# A minibinder against Gsl1943 from Gloeobacter

The binder covered a surface of the Gloeobacter protein Gsl1943 formed by a helical face and a neighboring loop, where exposed hydrophobic side chains lay among polar and acidic ones. The structures and every gain, loss or tie described here were estimated by computation, not measured.

Target sequence: MEVQHLDRIRPSGDCPTAPQIEAWLAARLAQFLGIAAERIDSTVPFSDYALDSSVAVTVTTEMGNWLGRDLEPTLFWEFINIESVAEHLGA

Starting binder, 87 residues: SLRRIGRLLVRYSAKFLRLKFRGGRLRVEAEEGEEEIVLRFYLRFRGRDSEAEARVRRDSISIRVSSPMLRELADFMRAVSEQLRAQ

Folding the sequences together gives this model.
């Protein structure tokens, strides 16, 4: 992969589903937390993970790039948990 | 540009404060200069007044808060400014 500003923009009708977004978020947060992705419970509030603001903002930017959407950096304060974010953004 | 970064920081920081301090009262002031934008956030929440001042430059941001209550805002603004400069 030569280009890493990876604008994973999907202009077609293949919008990721809520389960796909849920899995993506769980995997990405697990990496920052240093735990296995299957240990992430999508119903646990973001506030319970003791995430740094930099992690929350970074993950939101990365997800926006993946979805081809301009997501606001306040996302993890707008929604309580992974499940609610996925339901809001998913097809 | 510096003006774009300042505008977005005002928008996102104001939203952050409204989400974190529901029911609070917020006032925002901005002073735009050629080399620096000064943002001031004044929050009244549960009867307490607090304030944050961010000095935004093209390559840096410095933030001062009057209370530990606003420490997370400062961390949020630093993270957002880093992402905006990377674009």
């Amino acid at each position: 992969m030569e280009v890493q500003h990876l604008d994973r923009i999907r202009p077609s009708g293949d919008c990721p589903t809520a389960p796909q977004i849920e899995a993506w978020l769980a995997a990405r947060l697990a990496q920052f937390l240093g735990i296995a992705a299957e240990r992430i419970d999508s119903t646990v509030p973001f506030s319970d993970y003791a995430l740094d603001s930099s992690v929350a903002v970074t993950v939101t930017t990365e997800m926006g790039n993946w979805l081809g959407r301009d997501l606001e950096p306040t996302l993890f304060w707008e929604f309580i948990n992974i499940e609610s974010v996925a339901e809001h953004l998913g097809a | 540009s510096l003006r774009r970064i300042g505008r977005l920081l005002v928008r996102y920081s104001a939203k952050f404060l409204r989400l974190k301090f529901r029911g609070g009262r917020l006032r925002v002031e901005a002073e735009e200069g050629e080399e620096e934008i000064v943002l001031r956030f004044y929050l009244r929440f549960r009867g307490r007044d607090s304030e944050a001042e961010a000095r935004v430059r093209r390559d840096s941001i410095s933030i001062r808060v009057s209370s530990p209550m606003l420490r997370e805002l400062a961390d949020f603004m630093r993270a957002v400014s880093e992402q905006l400069r990377a674009q």

Initially, the binder's first helix faced the target's Glu72–Glu78 stretch. Its second helix ran across target Ser54, Val57 and Thr61 and also reached Pro73, Thr74 and Trp77. Each mutant was built on the best design so far, the incumbent, and compared with it. All substitutions were in the binder.

## The second helix and the rim near target Trp77

Put simply, V80T/E82R was predicted to make the binder stick less tightly. Binder Val80 had rested against target Val57 and Pro73, whereas the more polar threonine reached only Pro73. Binder Arg82 grazed target Ser54, where the glutamate had made no lasting contact. The two effects could not be separated, and the starting design remained the incumbent.

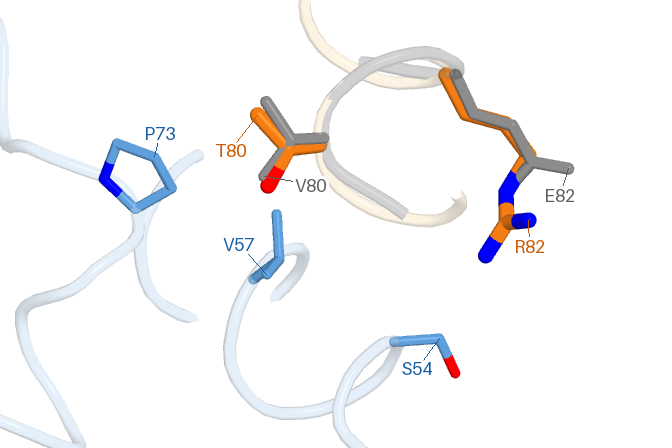
V80T/E82R near target Ser54, Val57 and Pro73, with old side chains gray, new ones orange and target residues blue. In every panel, a dashed line is a polar contact in that particular model; the text goes by what most predictions agree on, which may be fewer bonds.

With L73F/V80T in place, predicted binding rose. Binder Thr80 again gave up target Val57, and binder position 73 made no steady contact as either residue. However, binder Glu72 gained a backbone hydrogen bond to target Ser53, perhaps because the helix sat slightly differently. Threonine at 80 was thus compatible with improvement, and this mutant became the incumbent.

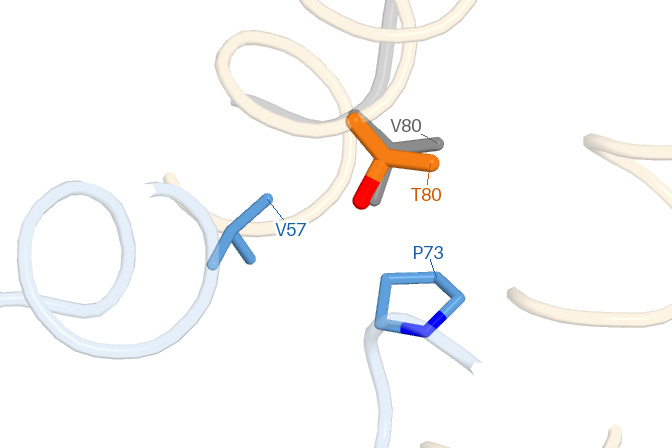
V80T beside target Val57 and Pro73.

As a result of L19R/E29R/T80V, predicted affinity was lost. Binder Leu19 had lain against target Trp77 and Glu78, but arginine only brushed them, plausibly a poor exchange of hydrophobic cover for charge. Binder position 29 stayed off the interface, and Val80 regained target Val57 without rescuing the mutant.

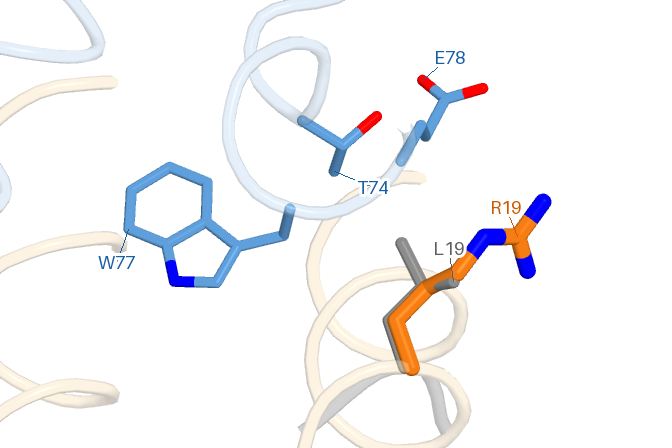
L19R near target Thr74, Trp77 and Glu78.

## The hydrophobic patch from target Val57 to Trp77

With K15R/F76Y/A79S in place, the binder appeared in the models to fall far short of the incumbent, with no reliable bound arrangement. Binder Lys15 had formed salt bridges with target Glu72 and Glu78, Phe76 had covered target Val57, Pro73, Thr74 and Trp77, and Ala79 had met target Ser54 and Val57. The new hydroxyls may have been hard to bury there.

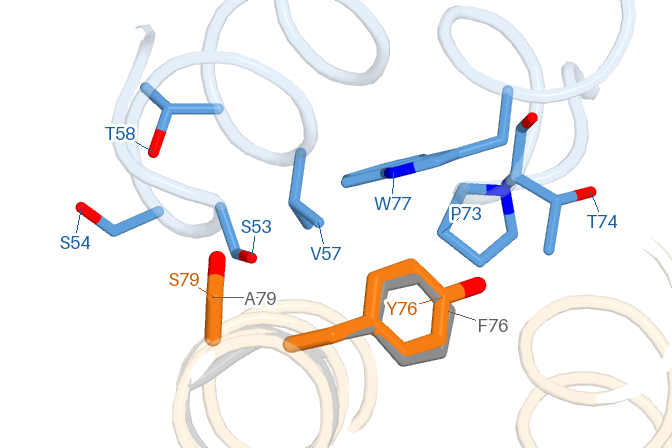
F76Y/A79S laid onto the earlier pose, near target Ser54, Val57, Pro73 and Trp77.

K15A/F76W/A79N was predicted to make the binder stick much less tightly, and its placement was uncertain. Alanine could not supply the lysine's salt bridges, while tryptophan and asparagine added bulk where the second helix lay close to the target. Lost charge pairing, crowding or both could have been responsible.

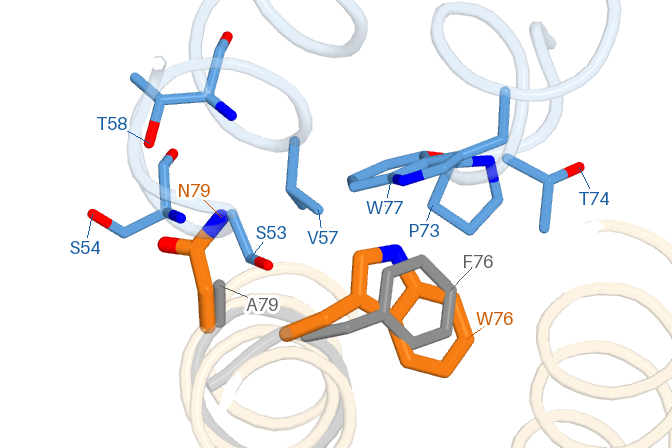
F76W/A79N laid onto the earlier pose, near target Ser54, Val57, Pro73 and Trp77.

With K15L/L19A/F76V in place, computed binding fell sharply, and no dependable complex emerged. The mutant removed the charge facing the target's glutamates and shortened binder side chains that had covered target Trp77. Hydrophobic character without sufficient reach was probably inadequate.

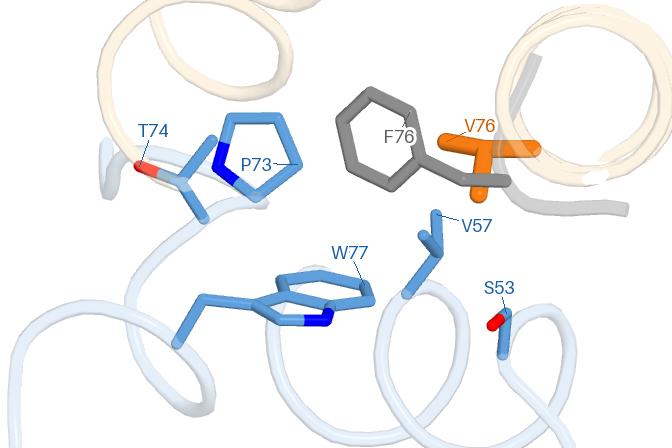
F76V near target Val57, Pro73, Thr74 and Trp77.

A79I/T80V brought a large loss of predicted affinity. Binder Ile79 still touched target Ser54 and Val57, and Val80 recovered target Val57, so the contacts alone did not explain the drop. A branched side chain may have fitted poorly in the space that alanine had occupied.

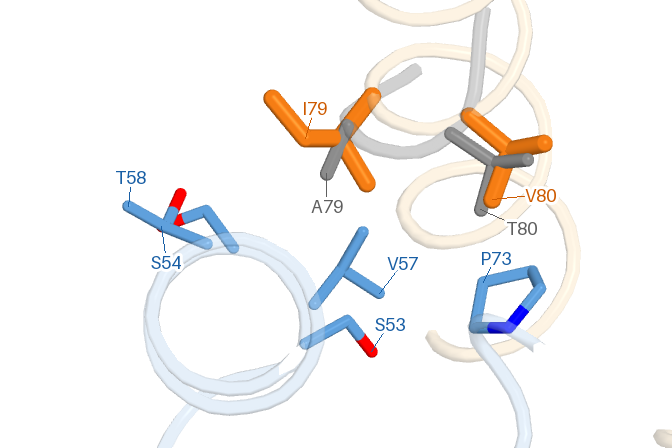
A79I/T80V near target Ser54, Val57 and Pro73.

Carrying Y12F/D75W/F76A, the binder was predicted to underperform the incumbent by a wide margin and could not be placed with confidence. Binder Tyr12, which had leaned on target Glu72 and Pro73, lost its hydroxyl. A large indole replaced binder Asp75, which had skimmed target Ser53, and alanine at 76 presumably left the hydrophobic patch underfilled.

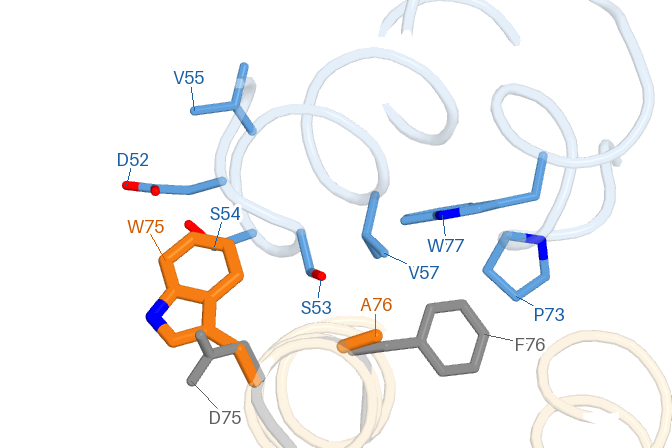
F76A/D75W laid onto the earlier pose, near target Ser53, Val57, Pro73 and Trp77.

Put simply, Y12S/F76K/T80L made the modelled binder stick far less tightly, leaving its position unresolved. All the replaced residues had touched target Pro73. The mutant removed both aromatic rings from that proline, introduced a charge at a largely nonpolar site and enlarged position 80, any of which could have disrupted the fit.

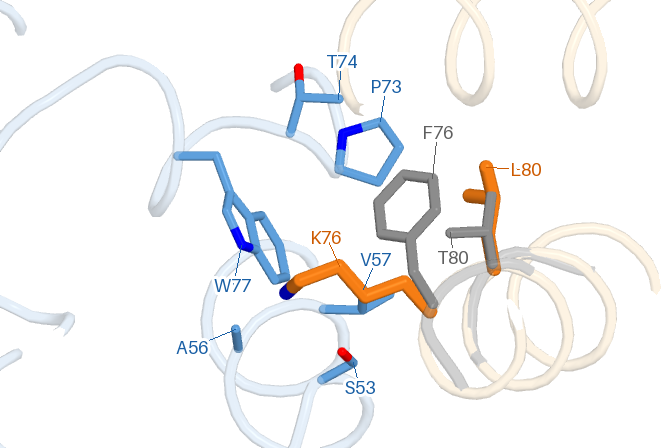
F76K/T80L laid onto the earlier pose, near target Val57, Pro73 and Trp77.

## The binder's framework and the target's Glu72–Pro73 loop

With I37V/S81V/R85M in place, predicted binding increased. None of these positions, in the binder's second strand and second helix, touched the target steadily before or after. Binder Gln83 nevertheless gained a hydrogen bond to target Thr58. Altered packing within the binder may have repositioned the helix, though no single substitution could be credited. This mutant became the incumbent, retaining L73F/V80T.

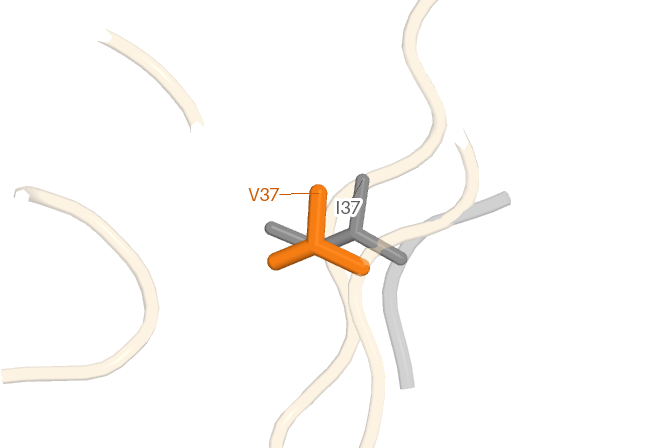
I37V, with no target residue close enough to be drawn.

As a result of K15R/F76L, much predicted affinity was lost, along with any well-defined binding mode. Both changes were conservative, since arginine kept the positive charge and leucine remained hydrophobic. The lysine's geometry between target Glu72 and Glu78, the phenyl ring's broad flat surface, or both therefore seemed to matter.

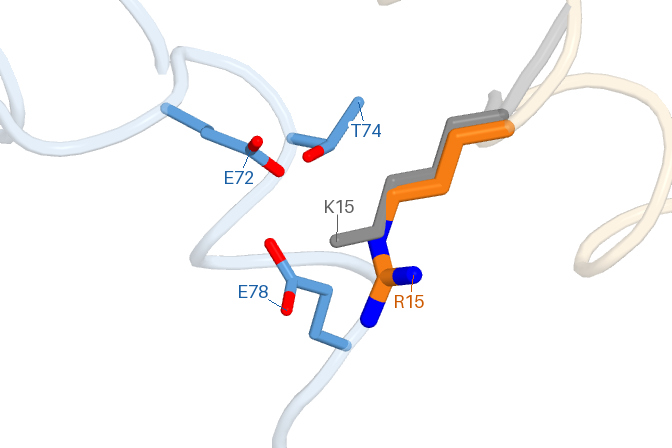
K15R laid onto the earlier pose, near target Glu72, Thr74 and Glu78.

With Y12K/A79T in place, the binder appeared far weaker than the incumbent in the predictions, which did not settle on a trustworthy complex. Lysine might have paired with target Glu72, but it lacked the ring that binder Tyr12 had laid against Pro73. Threonine also added a branch beside target Ser54 and Val57. Even with binder Phe76 intact, the interface could evidently be upset.

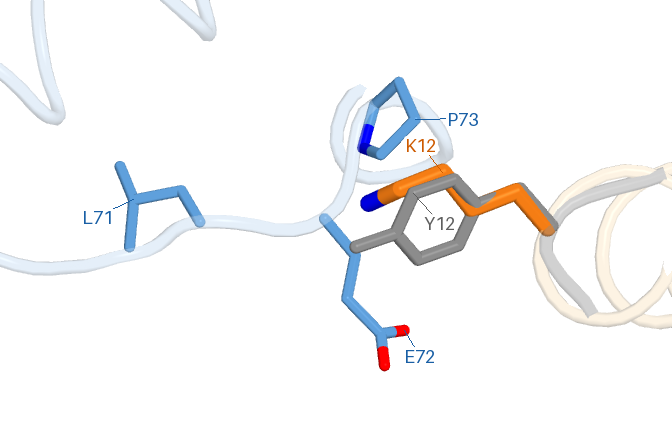
Y12K laid onto the earlier pose, near target Leu71, Glu72 and Pro73.

## The target's helical face and Trp77

L9M/T80V/V81F was predicted to leave the binder sticking about as before. Binder positions 9 and 81 stayed clear of the target. Binder Val80 and Gln83 both picked up target Val57, and Gln83 formed a hydrogen bond to target Thr61, but binder Glu72 lost its backbone bond to target Ser53. These shifts may have offset each other, and the incumbent was kept.

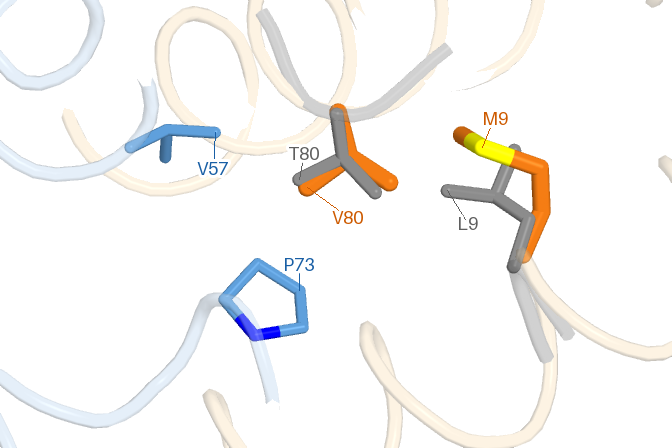
T80V/L9M, with target Val57 and Pro73 drawn.

With F16Y/F76S in place, computed binding dropped steeply, and the binder had no convincing position. Both phenylalanines had packed against target Trp77. Serine removed one ring and tyrosine added a hydroxyl to the other. The missing ring was the likelier cause, given the other mutants at 76, but F16Y was not tested alone.

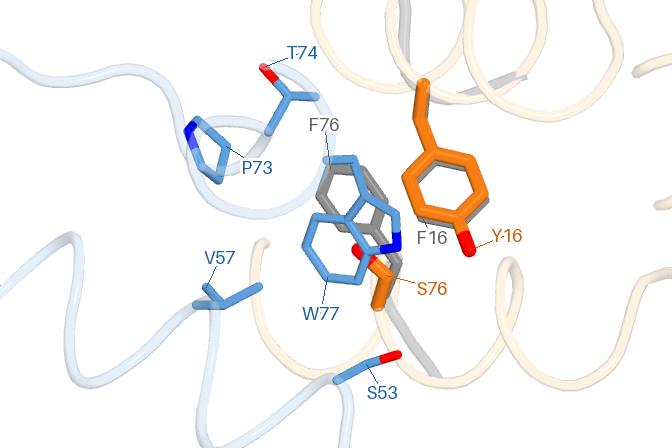
F76S/F16Y laid onto the earlier pose, near target Val57, Pro73 and Trp77.

As a result of T80V/V81Y, predicted affinity was neither appreciably gained nor lost, and the incumbent stayed. Binder Tyr81 made no lasting target contact. As in L9M/T80V/V81F, contacts with target Val57 and Thr61 were gained while the bond to Ser53 disappeared. Valine at 80 thus seemed tolerable, pointing toward Leu19 or Glu29, and toward Ala79, as the sources of the earlier losses that involved T80V.

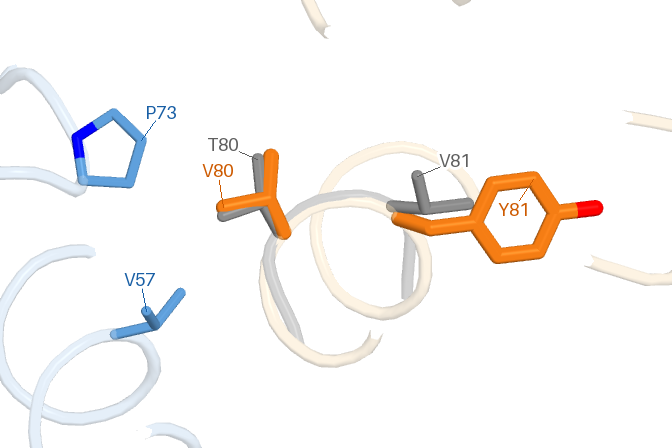
T80V/V81Y, with target Val57 and Pro73 drawn.

With Y12L/L19R/Q83Y in place, the modelled binder trailed the incumbent badly and could not be reliably positioned. Binder Gln83 had hydrogen-bonded to target Thr58 and rested on Thr61, an arrangement that a rigid tyrosine was unlikely to reproduce. The ring beside target Pro73 and the leucine over target Trp77 were also removed, so the cause remained ambiguous.

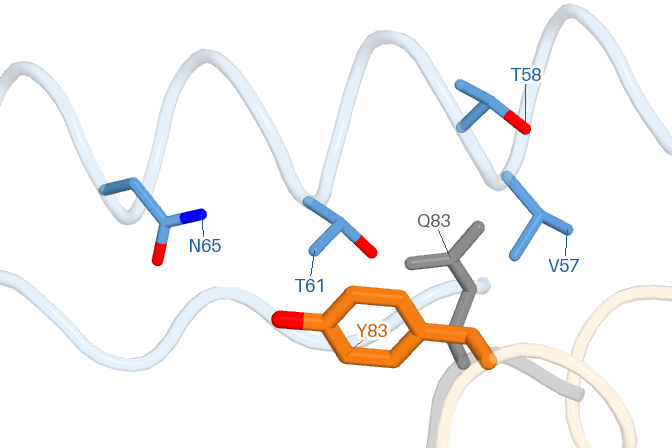
Q83Y laid onto the earlier pose, near target Val57, Thr58, Thr61 and Asn65.

## The binder's outer positions and the edge near target Ser54

Put simply, V10L/M85L left the binder's predicted grip about the same. Neither position had a steady target contact before or after, and both stayed hydrophobic, which was consistent with the neutral result. The substitutions were not carried forward.

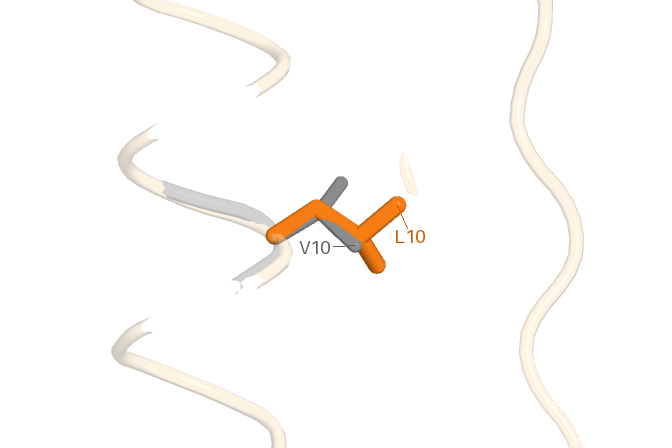
V10L, with no target residue near enough to be shown.

With D75S/A79S/T80I in place, predicted binding fell substantially. Binder Ser75 grazed target Ser54 as well as Ser53, Ser79 kept the alanine's partners, and Ile80 and Gln83 both reached target Val57. The added contacts did not account for the decline. A buried hydroxyl at 79, extra bulk at 80 or the lost charge at 75 may have contributed.

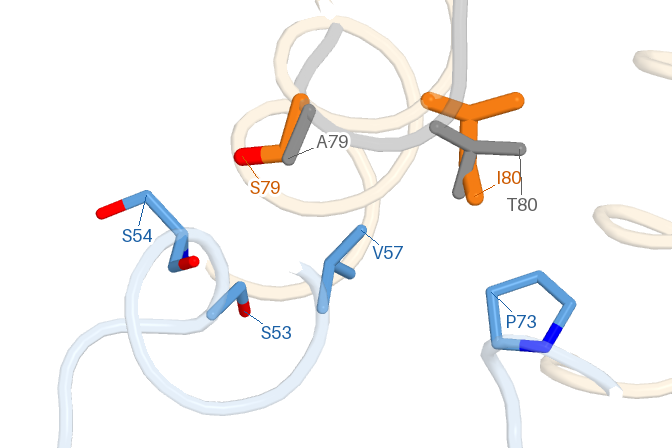
A79S/T80I near target Ser53, Ser54, Val57 and Pro73.

## The interface as a whole

The best design combined I37V/L73F/V80T/S81V/R85M. It was predicted to bind far better than the start, with a confidently modelled interface, although Thr80 was its only substituted residue touching the target. A starting salt bridge from binder Arg11 to target Glu72 was no longer among its contacts.

Final binder: SLRRIGRLLVRYSAKFLRLKFRGGRLRVEAEEGEEEVVLRFYLRFRGRDSEAEARVRRDSISIRVSSPMLREFADFMRATVEQLMAQ

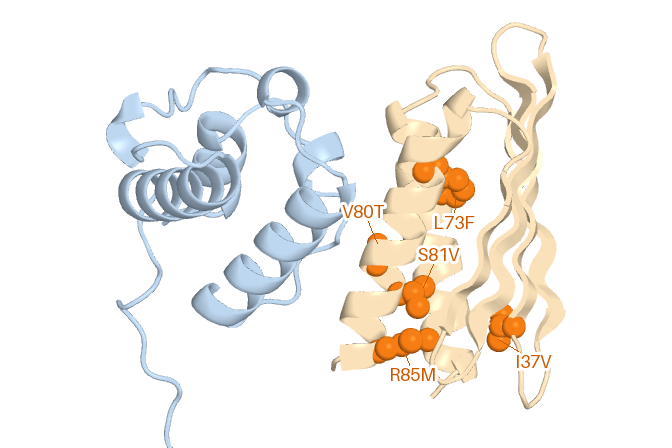
The final complex, with the target pale blue, the binder pale orange and side chains that differ from the start as orange spheres.

The predictions favored a phenylalanine at binder position 76, spanning target Val57, Pro73, Thr74 and Trp77. Around it, they favored the binder's aromatic Tyr12 against target Pro73, hydrophobic Phe16 and Leu19 over target Trp77, and positively charged Lys15 between target Glu72 and Glu78. Along the second helix, the preferred design had a minimal Ala79, threonine at 80 (with valine apparently tolerated), and polar Glu72 and Gln83, hydrogen-bonded to target Ser53 and Trp77 and to target Thr58, respectively.

The models argued against replacing Phe76, enlarging Ala79, altering Tyr12 or putting arginine at 19. Because substitutions always came in groups, these were inferences from recurring patterns, and Lys15 and Phe16 were never changed without Phe76. Overall, the predictions favored preserving the close-fitting contact residues while adjusting the binder's framework behind them.